Fitting a nanobody to a Flavobacterium acyltransferase

This site poses a problem of mixed chemistry. Its strands and loops set greasy leucine, isoleucine and phenylalanine side chains among asparagines and arginines, so a binder has to cover nonpolar surface while satisfying the polar groups next door. The target is an acyltransferase from Flavobacterium, possibly a single domain of it, and the binder is a 120-residue nanobody. Every structure and effect on binding here is a computed estimate, and none has been measured.

Target sequence: MEVQNKNSEIHIGNNVAISNAFSIECMTKVSIEDNVLIGHNCSLLDNDGHDLNIDKRRNGVVKSEPIHICQNVFLGSNVTVLKGVTIGENSIIGNGSIVTTNIPRNVIACGNPAKVVREL

Starting nanobody: QVQLQESGGGLVQPGGSLRLSCAASGSVSSTNLMGWYRQTPGNQRELVATIIGENNINYADSLKGRFTISRENAENTVYLQMNSLKPEDTAIYYCKYLDLSSPRLDDEYWGQGTQVTVSS

Numbering runs sequentially along each chain, without an antibody scheme. Every swap is in the binder, and each mutant is built on and compared with the baseline, the best design so far.

The first mutant is p.Asn56Tyr/p.Leu98Tyr. In CDR2, Asn56 hydrogen-bonds to the target backbone at Asn35 and Asn72 and rests against Leu37 and Asn72. In CDR3, Leu98 grazes the target's Ile108 and Arg118. Is this mutant better, worse or the same for binding?

Prediction: Far worse. No reliable binding arrangement emerges. Two bulky rings may be hard to accommodate, but neither swap can be blamed individually.

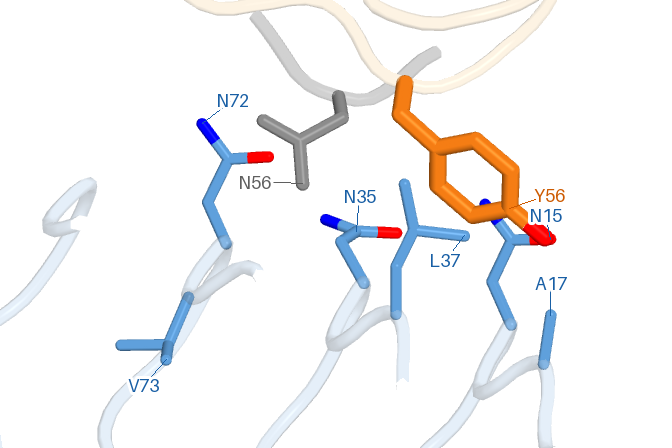
The p.Asn56Tyr swap near target Asn35, Leu37 and Asn72, with the old side chain gray, the new one orange and target residues blue. Throughout, dashed lines are the polar contacts of just the one model drawn; a bond that most other predictions lack is treated as absent in the text.

The swap p.Leu100Phe changes a CDR3 leucine that lies against the target's Phe74 and Ile92. Does it help or harm binding?

Prediction: It harms greatly, leaving the binder's placement uncertain. Both side chains are nonpolar, so the rigid ring probably has the wrong size or shape for this patch.

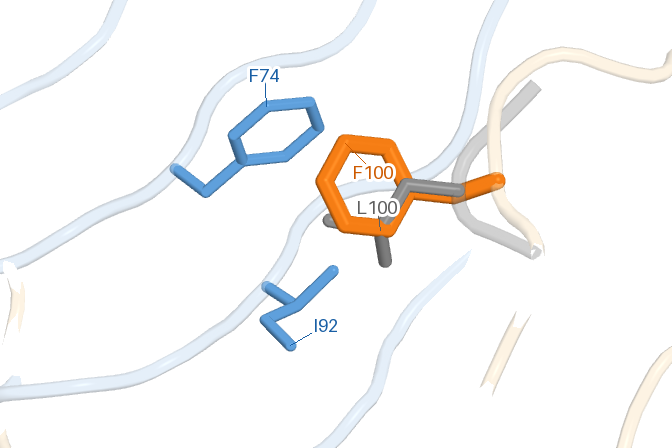
The p.Leu100Phe swap, overlaid on the earlier pose, with target Phe74 and Ile92.

The swap p.Ile52Phe alters a CDR2 residue that touches the target's Leu37 and Phe74. Would ordering it give a better binder?

Prediction: No, a much worse one, with no dependable pose. The compact, branched isoleucine may fit this surface in a way a flat ring cannot.

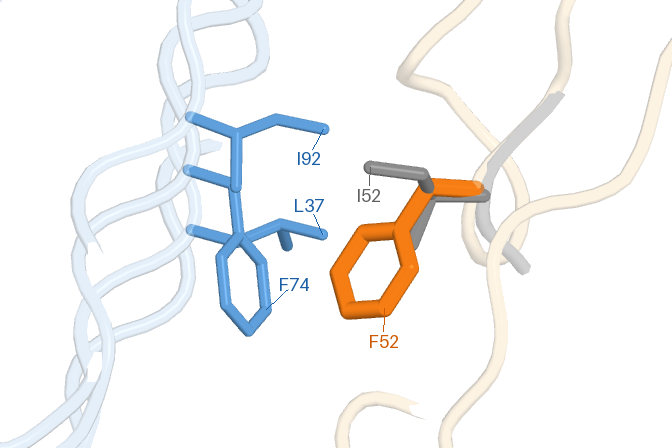
The p.Ile52Phe swap, overlaid on the earlier pose, with target Leu37, Phe74 and Ile92.

The swap p.Asn58Ser shortens a CDR2 side chain that both hydrogen-bonds to and leans on the target's Asn90. Is this a favourable change?

Prediction: No, strongly unfavourable. The complex cannot be modelled with confidence. Serine can still form hydrogen bonds, but may be too small to supply the close contact as well.

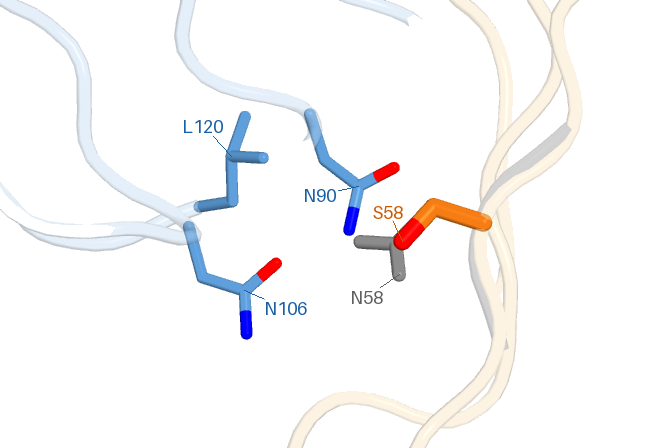
The p.Asn58Ser swap, overlaid on the earlier pose, with target Asn90, Asn106 and Leu120.

The swap p.Lys96Val replaces a positive residue at the base of CDR3, near the target's equally positive Arg118. Is the mutant better, worse or the same?

Prediction: Better, and it becomes the baseline. Val96 makes no lasting contact with the target. A like-charge pairing disappears, but the side chain's size and shape change too, so the gain cannot be pinned on charge. In this baseline, the binder's Ile52 also reaches the target's Ile92.

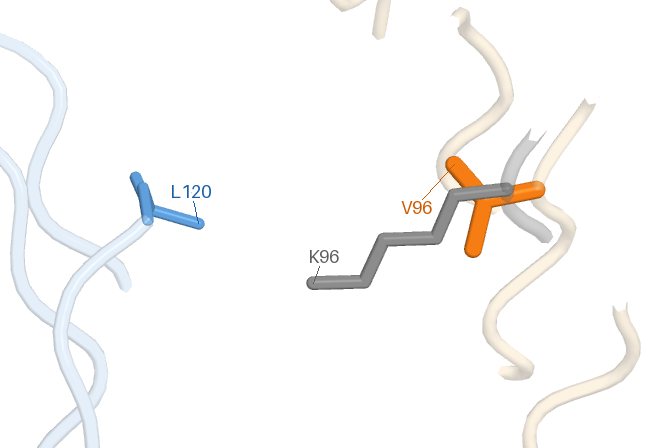
The p.Lys96Val swap with target Leu120.

The swap p.Ser101Leu falls on a CDR3 residue whose backbone hydrogen-bonds to the target's Asn95. Does it help or harm?

Prediction: It harms badly. The binder shifts, Leu101 only brushes Asn95, and the binder's Ile52 loses the target's Ile92. A larger side chain probably moves the loop, which can break even a backbone hydrogen bond.

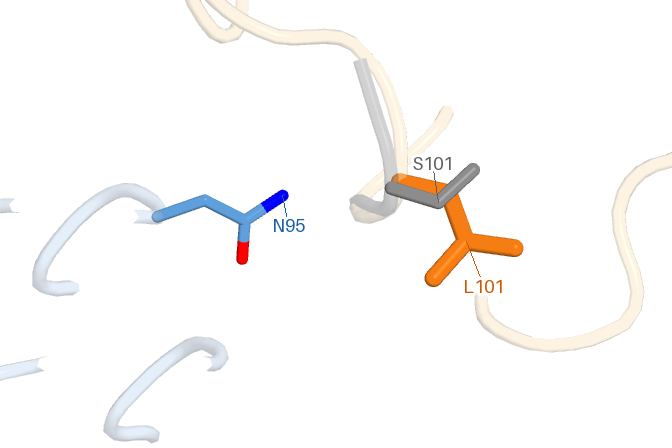
The p.Ser101Leu swap with target Asn95.

Now p.Asn56Tyr comes alone, replacing the amide that bonds to the target backbone at Asn35 and Asn72. Would ordering it give a better binder?

Prediction: No, a worse one. Tyr56 touches the target's Leu37, Asn72, Phe74 and Ile92 and bonds to the backbone of Asn90, giving up the original bonds. Elsewhere, binder Tyr37 gains a hydrogen bond to Arg118 and binder Leu105 reaches Cys110. However, the binder's Thr31 loses Phe74, its Ile52 loses Leu37, and its Ser101 loses the bond to Asn95. The ring seems to win contacts at its neighbours' expense.

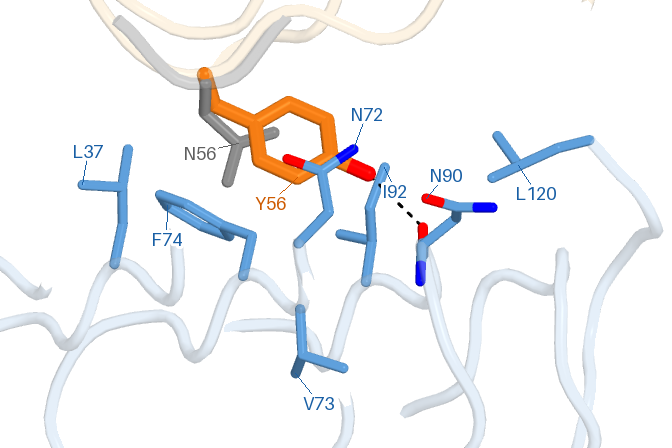
The p.Asn56Tyr swap, with the old binder overlaid on the new pose, near target Leu37, Asn72, Phe74, Asn90 and Ile92.

The pair p.Ile52Arg/p.Ile57Leu changes two CDR2 residues. Ile52 sits against the target's Leu37, Phe74 and Ile92, while the backbone of Ile57 hydrogen-bonds to its Asn72. Is the pair favourable?

Prediction: No, highly unfavourable, and no convincing pose results. A charge on that greasy patch is a plausible cause, though the two swaps cannot be separated.

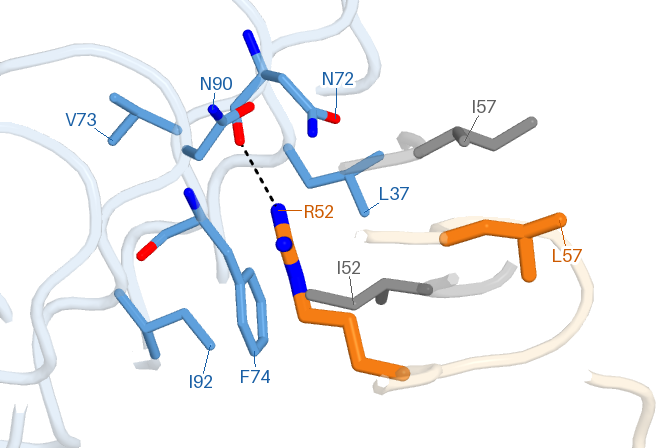
The p.Ile52Arg/p.Ile57Leu swaps with target Leu37, Asn72, Phe74 and Ile92.

The swap p.Asn58Asp keeps the outline of the side chain that bonds to the target's Asn90 but makes it an acid. Better, worse or the same?

Prediction: Far worse, with the docking left unresolved. Aspartate cannot normally donate a hydrogen bond, and its charge may be costly to shield from water here.

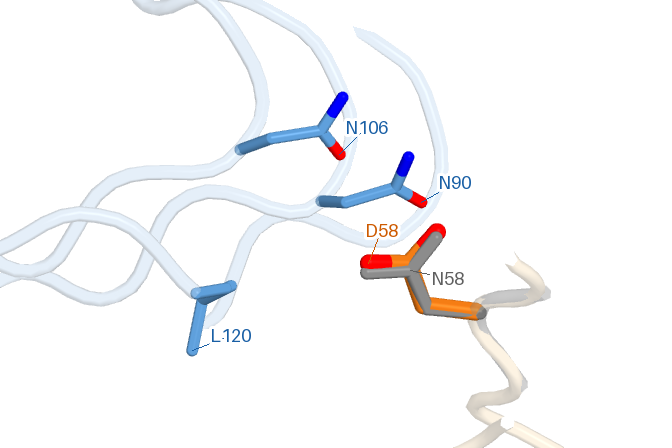
The p.Asn58Asp swap, overlaid on the earlier pose, with target Asn90, Asn106 and Leu120.

The swap p.Ser102Tyr enlarges a CDR3 residue that has no regular contact with the target. Does it help or harm?

Prediction: It harms severely, and no trustworthy complex is found. The contacts do not explain this, although the loop's shape might depend on a small residue here.

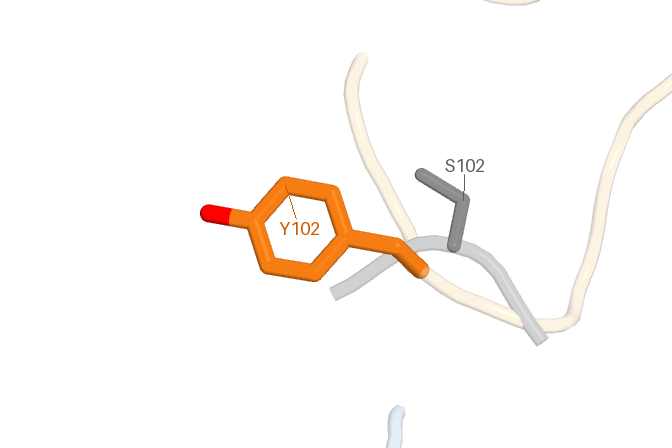
The p.Ser102Tyr swap, with no target residue near enough to draw.

The swap p.Ile52Met puts an unbranched, nonpolar chain where isoleucine meets the target's Leu37, Phe74 and Ile92. Would ordering it give a better binder?

Prediction: No, a far worse one, without a well-defined pose. Taken with the phenylalanine result, this suggests that greasiness is not enough and that isoleucine's shape matters.

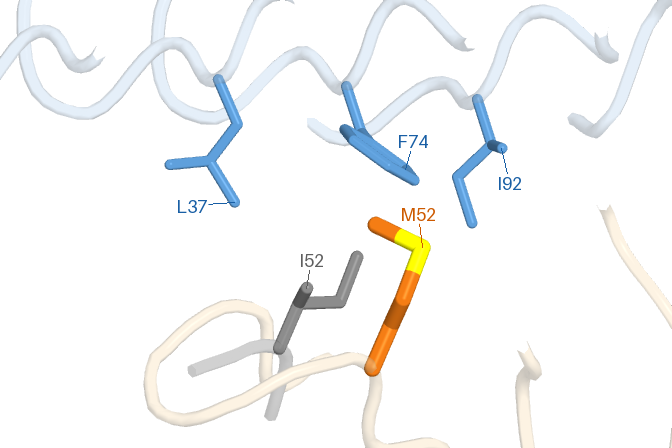
The p.Ile52Met swap with target Leu37, Phe74 and Ile92.

The swap p.Leu105Ile moves a branch in a CDR3 residue that covers the target's Gly94 and Ile108 and bonds through its backbone to Arg118. Is it favourable?

Prediction: About neutral, so the baseline stays. Ile105 keeps Gly94 and Ile108 and adds Cys110, but loses the backbone bond. The gain and loss may roughly cancel.

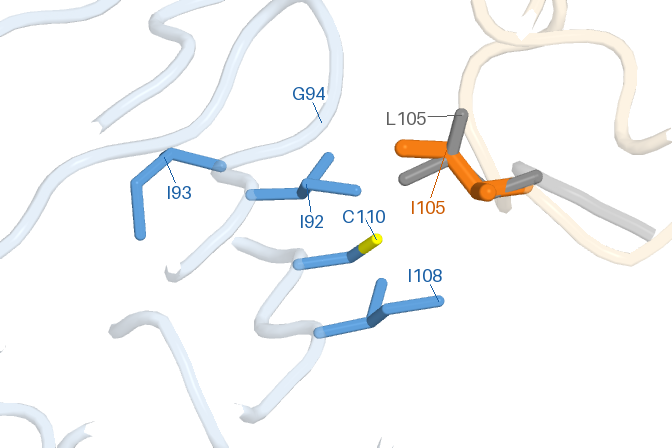
The p.Leu105Ile swap with target Gly94, Ile108 and Cys110.

The pair p.Ile57His/p.Ser101Leu changes two residues that hydrogen-bond through their backbones, to the target's Asn72 and Asn95 respectively. Better, worse or the same?

Prediction: Far worse, with no credible docking. Since p.Ser101Leu is very damaging alone, it could account for this, and the histidine's own effect remains unknown.

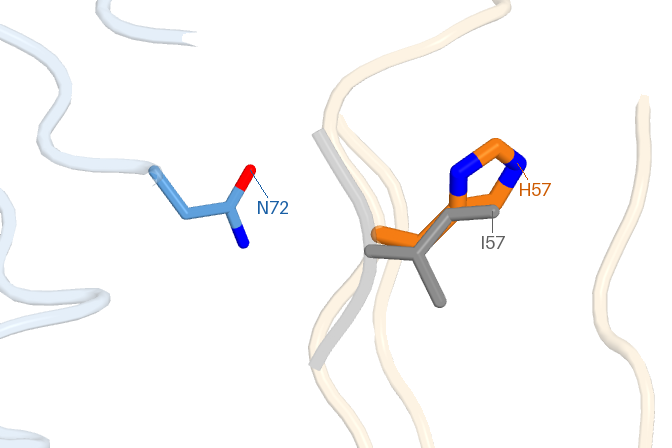
The p.Ile57His swap with target Asn72.

The swap p.Leu98Met lengthens a side chain that lightly touches the target's Ile108 and Arg118. Does it help or harm?

Prediction: It harms. Met98 sits more firmly against Ile108, so that contact does not explain the decline. Perhaps the branched leucine supports CDR3 better than a flexible chain does.

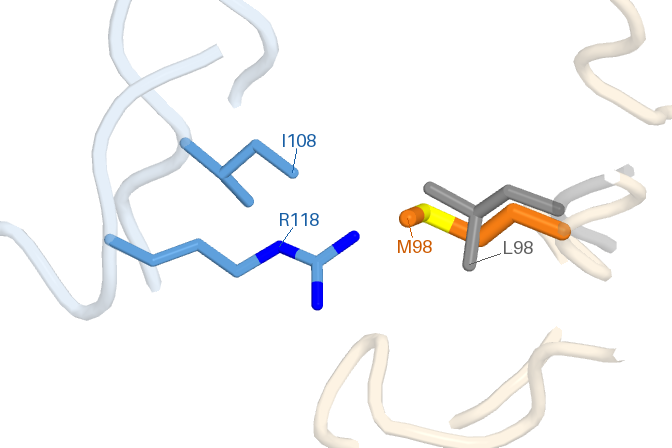
The p.Leu98Met swap with target Ile108 and Arg118.

The swap p.Leu98Lys brings a positive charge to the same spot at the edge of the target's Ile108 and Arg118. Would ordering it give a better binder?

Prediction: No, a much worse one, whose position on the target is uncertain. Like methionine, lysine lacks leucine's branch, and its charge probably suits neither of those target neighbours.

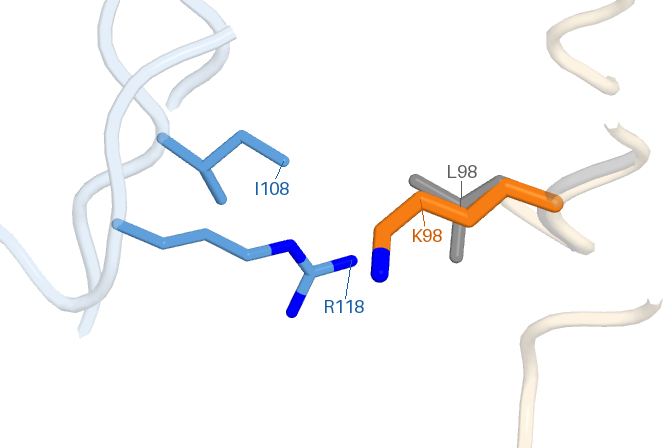
The p.Leu98Lys swap, overlaid on the earlier pose, with target Ile108 and Arg118.

The swap p.Asn58Thr offers a hydroxyl and a methyl group in place of the amide that bonds to the target's Asn90. Is it favourable?

Prediction: Yes, favourable, and it joins Val96 in the baseline. Thr58 stays against Asn90 and now hydrogen-bonds to the target's Asn72. Threonine is uncharged, unlike aspartate, and its methyl group may provide packing or rigidity that serine lacks.

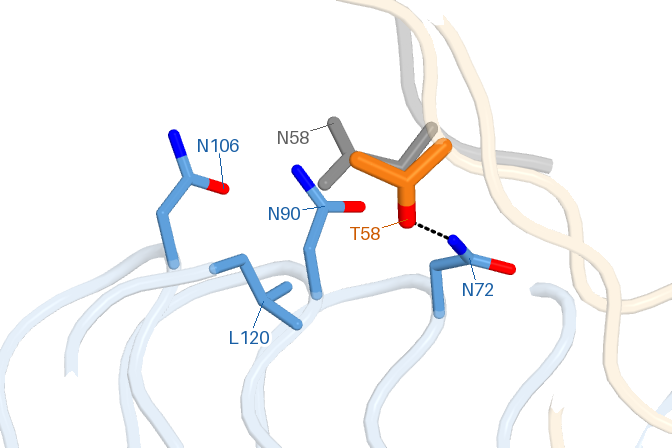
The p.Asn58Thr swap with target Asn72, Asn90 and Leu120.

The swap p.Leu105Ser puts a small polar residue where leucine covers the target's Gly94 and Ile108 and makes a backbone bond to Arg118. Better, worse or the same?

Prediction: Far worse. Ser105 merely skims the target's Gly94 and Asn95. Because isoleucine loses the same backbone bond at little apparent cost, the missing nonpolar bulk is the likelier cause.

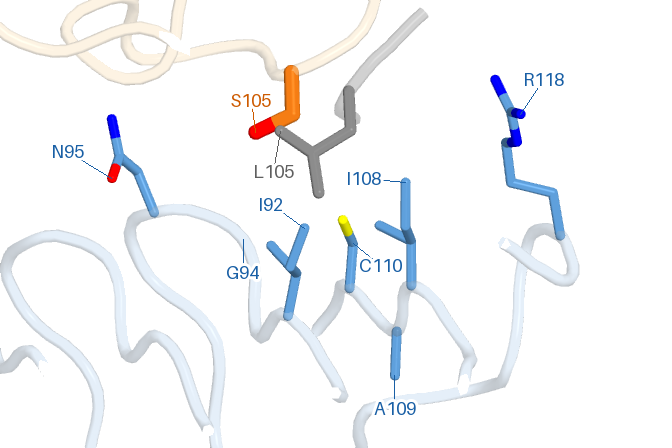
The p.Leu105Ser swap with target Gly94, Asn95, Ile108 and Arg118.

The swap p.Asn56Glu puts a longer, acidic chain in place of the amide bonded to the target backbone at Asn35 and Asn72. Does it help or harm?

Prediction: It harms. Glu56 still touches the target's Leu37 and Asn72 but bonds to the backbone of Leu37 instead, and the binder's Ile52 loses Leu37. As with tyrosine, a larger residue seems to give up well-placed bonds and disturb its neighbour.

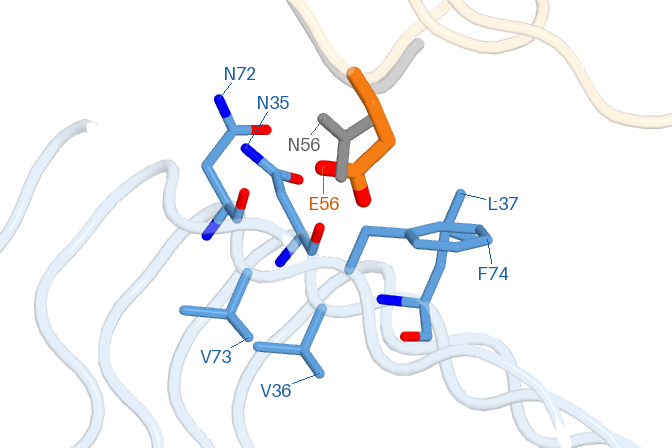
The p.Asn56Glu swap with target Asn35, Leu37 and Asn72.

The pair p.Val96Arg/p.Arg104Asp changes two charges in CDR3. Val96 has no persistent target contact, and Arg104 just brushes the target's Cys110. Would ordering it give a better binder?

Prediction: Yes, a better binder, and both swaps are kept. Arg96 puts a positive charge near the target's Arg118 again, while Asp104 still only brushes Cys110. Elsewhere, the binder's Thr58 gains a hydrogen bond to Asn90 and contact with Leu120, and its Leu100 regains Ile92. The pair may seat the binder better, but neither swap can take the credit alone. A like charge at position 96 is evidently tolerable in this setting.

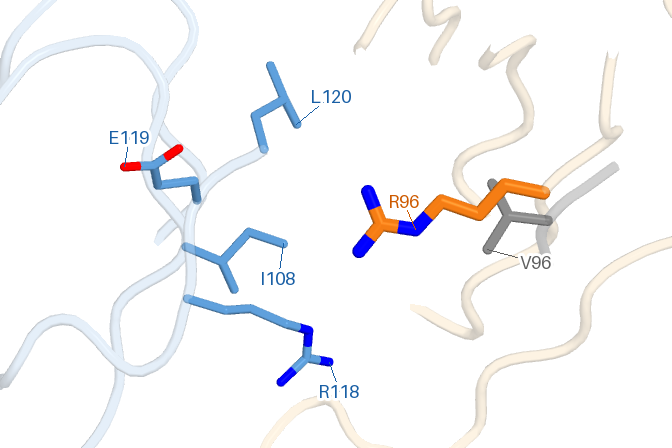
The p.Val96Arg swap with target Ile108, Arg118, Glu119 and Leu120.

This last mutant is the best overall. It differs from the start by p.Asn58Thr/p.Lys96Arg/p.Arg104Asp and is predicted to bind far better, with a confidently modelled interface.

Final nanobody: QVQLQESGGGLVQPGGSLRLSCAASGSVSSTNLMGWYRQTPGNQRELVATIIGENNITYADSLKGRFTISRENAENTVYLQMNSLKPEDTAIYYCRYLDLSSPDLDDEYWGQGTQVTVSS

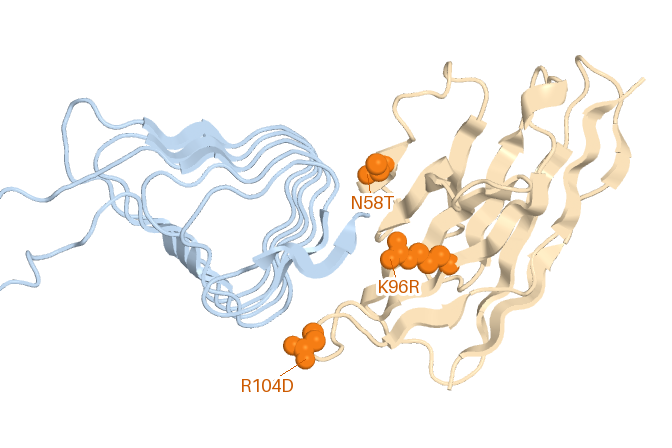
The whole final complex, with the target pale blue, the binder pale orange and side chains that differ from the start as orange spheres.

For this target, the predictions favour branched, nonpolar side chains on the greasy patches: binder Ile52 against Leu37, Phe74 and Ile92, Leu100 against Phe74 and Ile92, and leucine or isoleucine at 105 over Gly94 and Ile108. Along the polar edge they favour compact, neutral hydrogen-bonding residues, with binder Asn56 meeting the backbone at Asn35 and Asn72, and Thr58 meeting Asn72 and Asn90.

Other modelled contacts complete the interface without having been tested on their own. The binder's Ile57 backbone bonds to Asn72, its Thr31 touches Phe74, and its Tyr37 and Thr50 touch Leu120. Its Asp61 and Glu108 form salt bridges with the target's Arg105 and Arg118, respectively.

The predictions also favour keeping the binder's Leu98, Ser101 and Ser102, and taking Arg96 and Asp104 as a pair. They argue against aromatic rings at 52, 56, 100 and 102, methionine at 52 or 98, lysine at 98, acids at 56 or 58, leucine at 101, and serine at 58 or 105.